# A minibinder for a bacterial DUF302 domain-containing protein

Target, a bacterial DUF302 domain-containing protein: MKCGLKKKVTLPFAQSIANIKKELSNEGFLVLTEFNMRAILKDALGVEFESYILLGVLNPAFTHRILISQKEAGIFLPIQIAIYEEFGEIWVCSELASDSMGGAENPQLADIAAEMDISIGRAMERV

Starting binder, 63 residues: LRVTLEEATYRDRRLSARFRVSGERGSADVYSSANLPSREAARAYLALAEAHSYRFFRRNRIL

A model of the two together, with the target as the first chain:
């Protein structure tokens, strides 16, 4: 399974988290949840893991339009974005809203999902 | 599996919160933050964060 949008970043890990949150905020996305997967895996399984943050993000304006168009589409929110370290490099990966909501059966919803993907893409271009 | 709100502050239209998720294998902290226009919006946002946190850990069977 392939991450929809993926980019290598060059800032230190903590600064990269702050930077992606700032750029997402500039696009209107709120950070609903932040999961520290390294801490979770250590606490739950006793294993060491590289740094890994999983963000669940919502944009209220897009969310409102999505739910008006098709109420059950709310099950595909929030959009998840992962920031992780692998072999000394730091990556940002986002799912695409259009992968979940882009079906031909509701073209209006598909258009909203595509707009949201573009908005996330702008945030990722700036990190 | 259980989700509890451990800390929440809403000041200057900024919400910051920490939840503890506890299960059979252990526990984890989940953080939530947003600029929100009112205390009522902040309460609604916390409810969404709680529900998503519960769903995430239950679905993935991590805790």
């Amino acid at each position: 399974m392939k991450c929809g949008l993926k980019k290598k970043v060059t800032l230190p890990f903590a600064q990269s988290i702050a930077n992606i949150k700032k750029e997402l905020s500039n696009e209107g996305f709120l950070v609903l949840t932040e999961f520290n997967m390294r801490a979770i895996l250590k606490d739950a399984l006793g294993v060491e893991f590289e740094s890994y943050i999983l963000l669940g993000v919502l944009n209220p304006a897009f969310t409102h339009r999505i739910l008006i168009s098709q109420k059950e589409a709310g099950i595909f929110l929030p959009i998840q974005i992962a920031i992780y370290e692998e072999f000394g490099e730091i990556w940002v990966c986002s799912e695409l809203a259009s992968d979940s909501m882009g079906g031909a059966e509701n073209p209006q919803l598909a258009d909203i999902a595509a707009e949201m993907d573009i908005s996330i893409g702008r945030a990722m271009e700036r990190v | 599996l259980r989700v509890t709100l451990e800390e929440a502050t809403y000041r200057d239209r900024r919400l910051s919160a920490r939840f503890r998720v506890s299960g059979e294998r252990g526990s984890a902290d989940v953080y939530s933050s947003a600029n929100l226009p009112s205390r009522e919006a902040a309460r609604a946002y916390l409810a969404l964060a709680e529900a998503h946190s519960y769903r995430f850990f239950r679905r993935n069977r991590i805790l």

The site centers on the target strand running from L30 to F35. The binder's third strand pairs with it through backbone hydrogen bonds, while the binder's helix lies against target L32, F35 and nearby side chains. All structures and effects on binding described here come from computation, not measurement. Each trial makes replacements in the incumbent, the best binder so far, and is compared with it.

## The paired strand and the helix end

Trial 1 is A34V, at a strand alanine that rests against target L30. The variant ranks far lower, and no reliable binding pose is predicted. A branched side chain may be too bulky here.

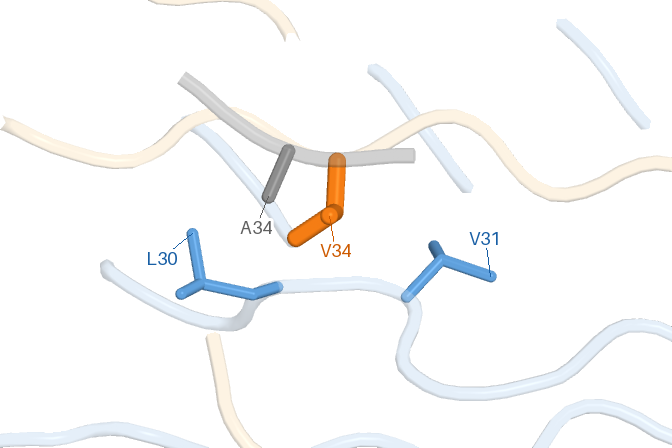
A34V overlaid on the incumbent's pose near target L30 and V31, with the old side chain gray, the new one orange and target residues blue. These views use one predicted model apiece and draw its polar contacts as dashes; the discussion ignores those that don't recur across predictions.

Trial 2, F56S+F57A, changes two helix residues: F56 contacts target F35, M37 and L54, and F57 contacts target F35 and I40. It is far inferior by the score, with an uncertain pose. Losing both rings probably uncovers this hydrophobic patch, though their shares cannot be separated.

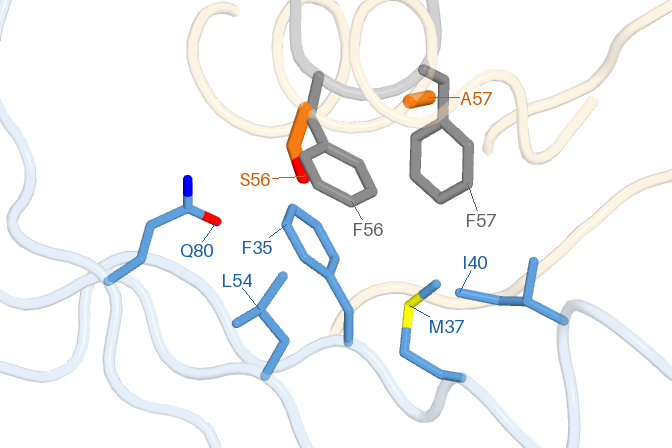
F56S+F57A overlaid on the incumbent's pose, with target F35, M37, I40 and L54.

Trial 3 is S27A+N35D, at opposite ends of the strand, where S27 grazes target D43 and N35 grazes target L30. This design ranks higher and becomes the incumbent. Both light contacts persist, and D35 also brushes target S25, too little change to explain the gain or credit either replacement.

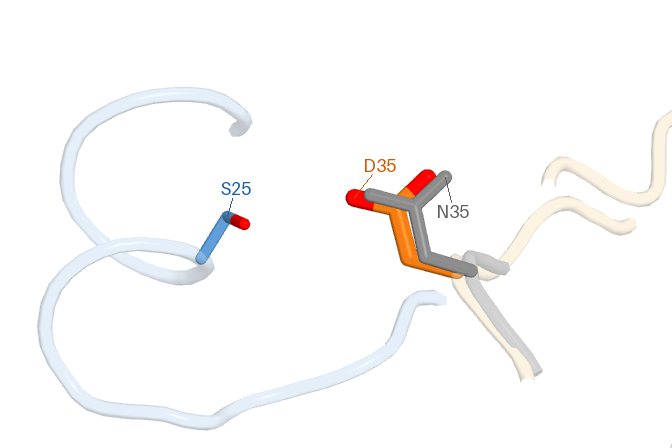
N35D beside target S25.

In trial 4, F57E replaces the ring lying on target F35 and I40. The design ranks far lower and has no dependable pose. A carboxylate is costly to bury among nonpolar side chains, which likely accounts for the drop.

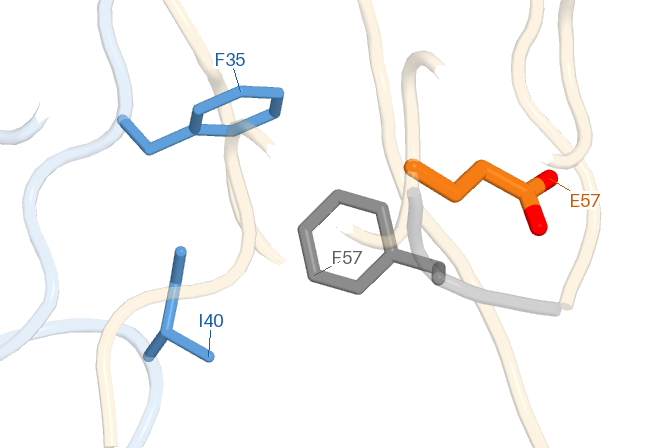
F57E overlaid on the incumbent's pose, with target F35 and I40.

Trial 5 combines A28Y+I62L, in the strand and the terminal loop, where both old residues contact target I40. By the score it is far inferior, and its placement is unresolved. Tyrosine may overfill the alanine's space, but the loop change could contribute.

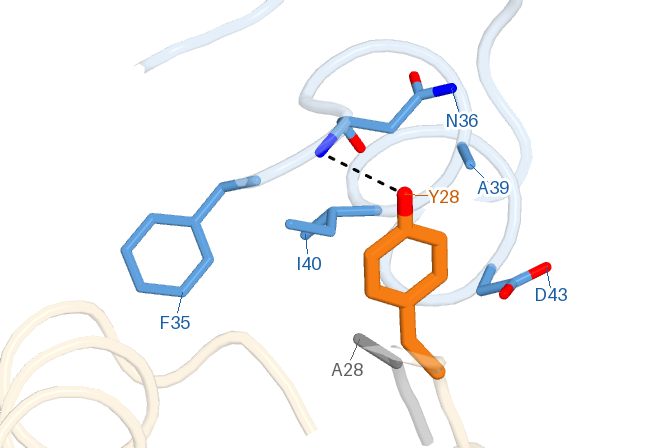
A28Y with target F35, I40 and D43.

Trial 6 is R25H+V30L. Loop residue R25 skims target D43 and A44, while V30 sits against target T33 and F35. The pair ranks far lower, without a trustworthy pose. Leucine may fit the strand less well than valine, or losing a positive charge near target D43 may matter.

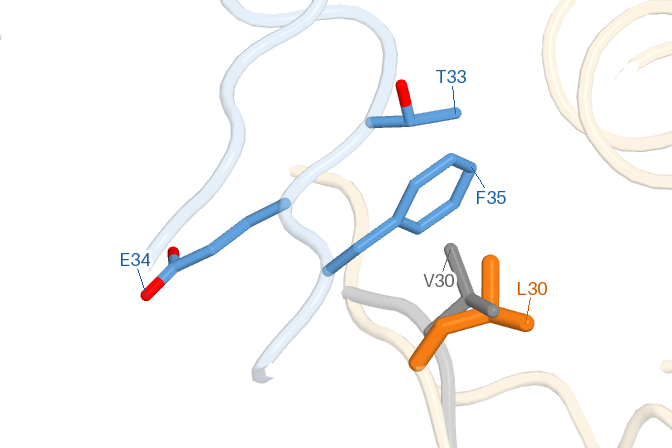
V30L with target T33, E34 and F35.

## Around target L32 and E34

Trial 7, Y45F+H52Y, alters the helix. Y45 contacts target L30 and L32 and hydrogen-bonds to the backbone of target V31 and L32; H52 contacts target L32, T33, F35 and P78. The result is superior by the score and is carried forward.

F45 gives up the hydrogen bonds but adds packing on target V31, and Y52 keeps the histidine's partners. Binder S32 now bonds to the target V31 backbone and binder L48 reaches target L32, while binder F56 loses target M37 and binder I62 loses target I40. More nonpolar cover around target L32 plausibly helps, though neither replacement is tested alone.

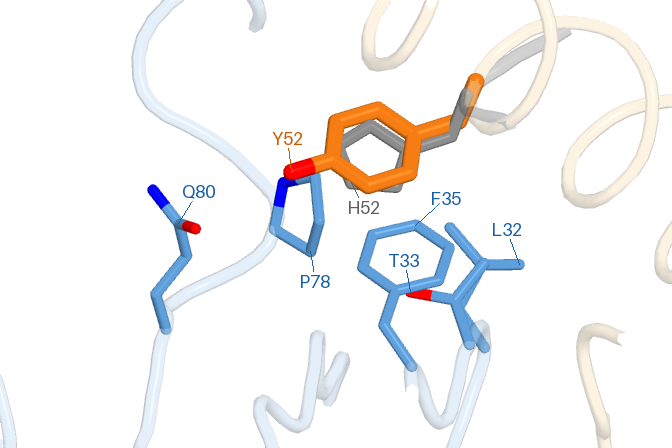
H52Y with target L32, T33, F35 and P78.

Trial 8 is Y31Q+L36F. Y31 pairs backbone to backbone with target E34, and loop residue L36 only grazes target L30. The variant ranks far lower, with no convincing pose. Glutamine could make the same backbone bond, so the old contacts offer no clear cause.

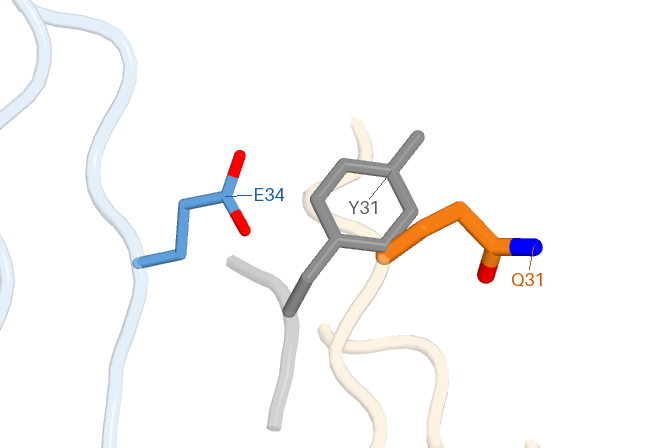
Y31Q overlaid on the incumbent's pose beside target E34.

Trial 9 makes Y31R alone, at the same backbone partner of target E34. It ranks higher and takes over as incumbent. The pairing holds, binder A27 gains a backbone hydrogen bond to target D43, and binder S53 meets target F35, while binder S32 loses its bond to target V31. A positive charge near the glutamate may help, although no salt bridge is modelled.

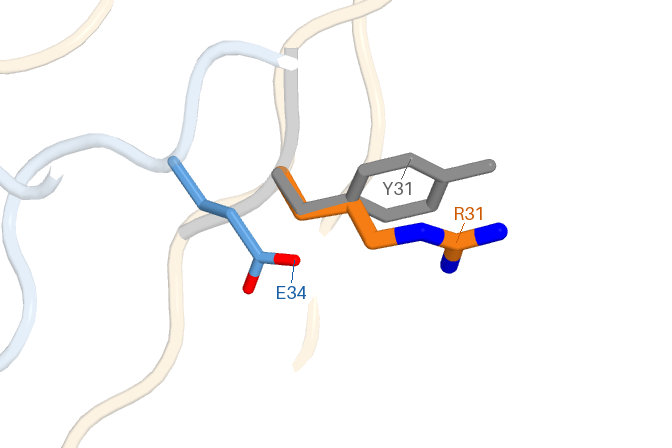
Y31R beside target E34.

Trial 10, R31K+Y52A, changes the residue paired with target E34 and the ring on target L32, T33, F35 and P78. It ranks about level, so the incumbent stays. K31 keeps the pairing and packs against the glutamate, while A52 touches only target L32. Trial 9's gains and loss elsewhere are reversed, and binder F56 and I62 regain target M37 and I40. These shifts may offset the missing ring, which appears dispensable in this combination.

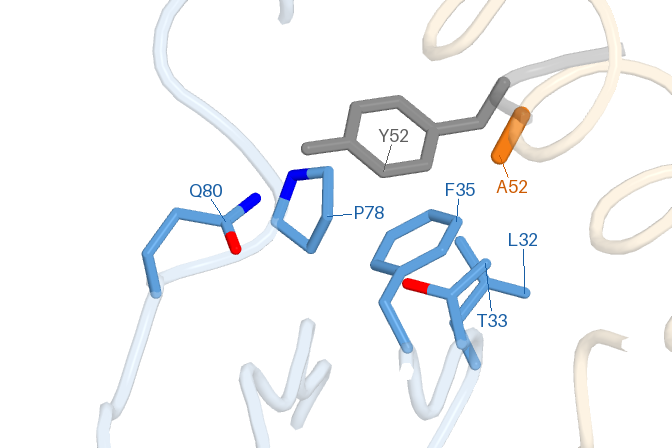
Y52A with target L32, T33, F35 and P78.

## The strand ends and the helix face

Trial 11 is S33H+F57E. S33 pairs with the backbone of target V31, and F57 covers target F35 and I40. The design is far inferior by the score and cannot be placed reliably. F57E did as badly alone, so little can be learned about the histidine.

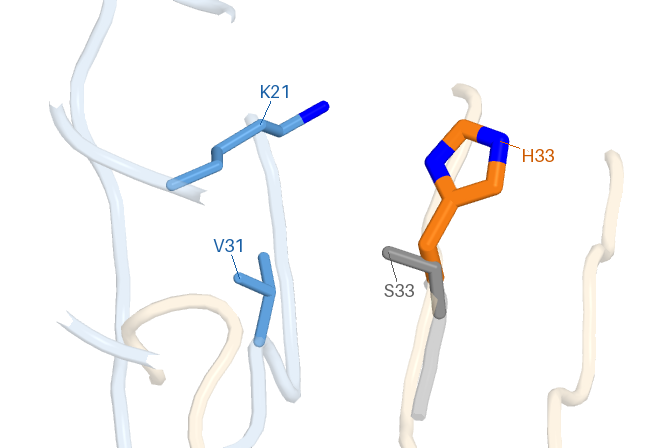
S33H overlaid on the incumbent's pose, with target K21 and V31.

In trial 12, A28S changes the methyl group resting on target I40. This ranks lower. Serine makes only faint contact with the isoleucine, and binder A27 loses its bond to target D43, though binder S32 regains its bond to target V31. A hydroxyl probably suits this nonpolar spot less well.

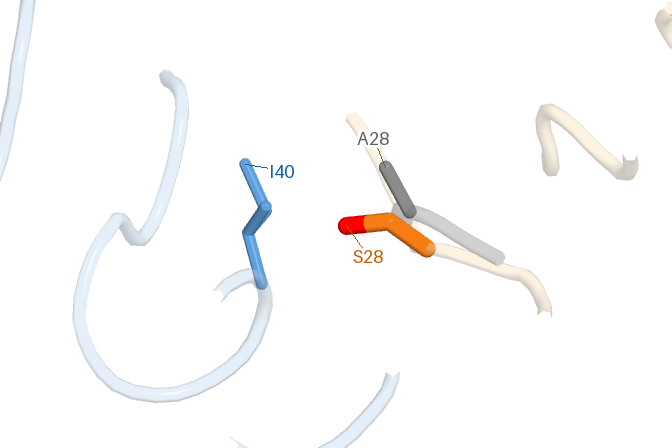
A28S beside target I40.

Trial 13 is F45Y+A49S, where F45 contacts target L30, V31 and L32, and A49 contacts target L32. It ranks far lower. Y45 recovers its hydrogen bonds to the target backbone, and S49 adds one to target L32. Binder Y52 leaves target T33 and F35 for target L77, whose backbone also bonds to binder R55, and the binder A27 bond to target D43 disappears. The two hydroxyls may shift the helix, and the added hydrogen bonds do not seem to repay the lost packing.

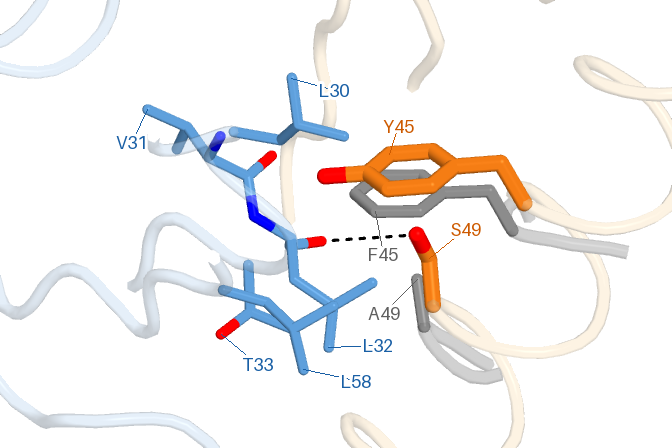
F45Y+A49S with target L30, V31, L32 and T33.

Trial 14, R31N+Y52R, again changes the partner of target E34 and the ring spanning target L32, T33, F35 and P78. The score puts it far below the incumbent. N31 keeps the pairing and packs on the glutamate, but R52 retains only target L32 and P78, and binder A27 and S53 lose their contacts. Since alanine was tolerated at 52, lost packing is an unlikely sole cause. Charge in a nonpolar patch, loss of charge at 31, or both may be responsible.

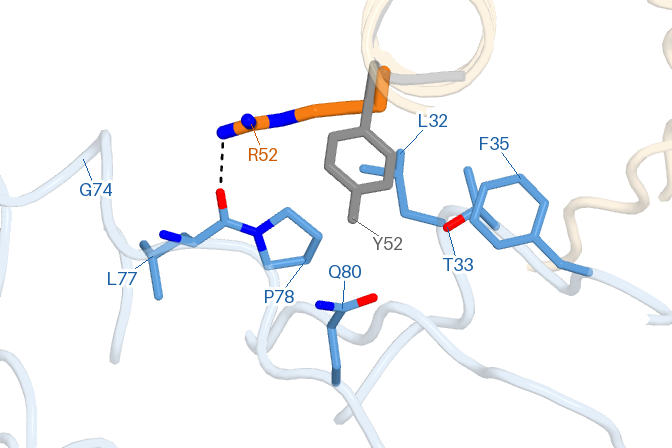
Y52R with target L32, T33, F35 and P78.

## The loop and helix on either flank

Trial 15 is L36I+F56K. L36 lightly touches target L30, and F56 lies on target F35 and L54. The variant is far inferior by the score, its pose uncertain. Lysine is a poor chemical match for that patch, but the loop replacement may share the blame.

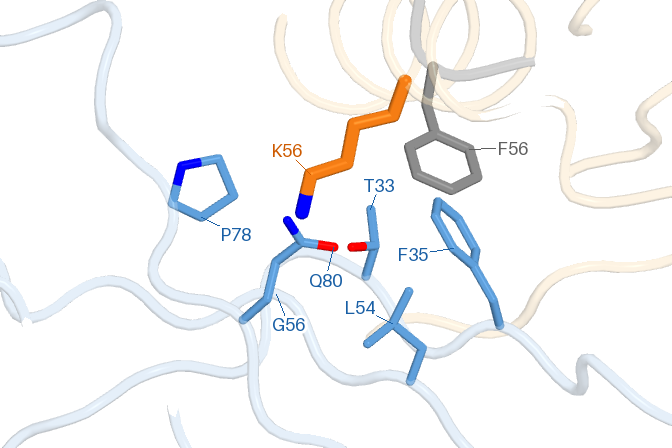
F56K overlaid on the incumbent's pose, with target F35 and L54.

Trial 16 tests L36R alone, at the leucine that brushes target L30. It ranks far lower and yields no reliable pose. So light a contact hardly explains this. All variants at 36 fare badly, so the leucine may support the binder's own fold.

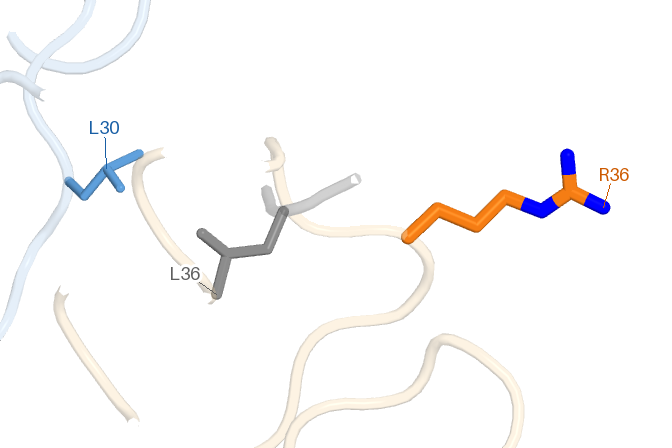
L36R overlaid on the incumbent's pose beside target L30.

## The complete interface

The best design is that of trial 9, carrying S27A+Y31R+N35D+Y45F+H52Y. It ranks far higher than the start, and its interface is predicted with confidence.

Final binder: LRVTLEEATYRDRRLSARFRVSGERGAADVRSSADLPSREAARAFLALAEAYSYRFFRRNRIL

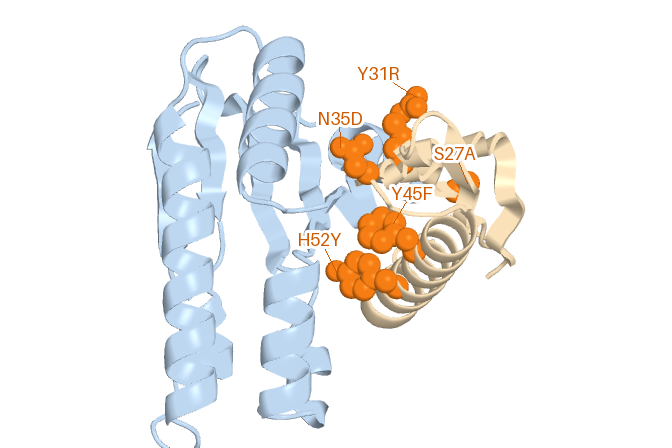
The whole final complex, with the target pale blue, the binder pale orange and side chains that differ from the start as orange spheres.

The predictions favor a binder strand that hydrogen-bonds to the backbone of target V31, L32 and E34 through binder positions 31 to 33, with arginine, or perhaps lysine, at 31. Alanine is favored at binder 28 and 34, against target I40 and L30. Binder V30 and L36 are best retained, although the evidence for V30 comes from a paired change.

On the binder helix, the predictions favor nonpolar cover: F45, L48 and A49 over target L32, and F56 and F57 over target F35, L54 and I40. Binder 52 accepts tyrosine, or alanine alongside K31. They disfavor charge at binder 57 and possibly 52 and 56, a hydroxyl at 28, hydroxyls at 45 and 49 together, and extra bulk at 34 and perhaps 28.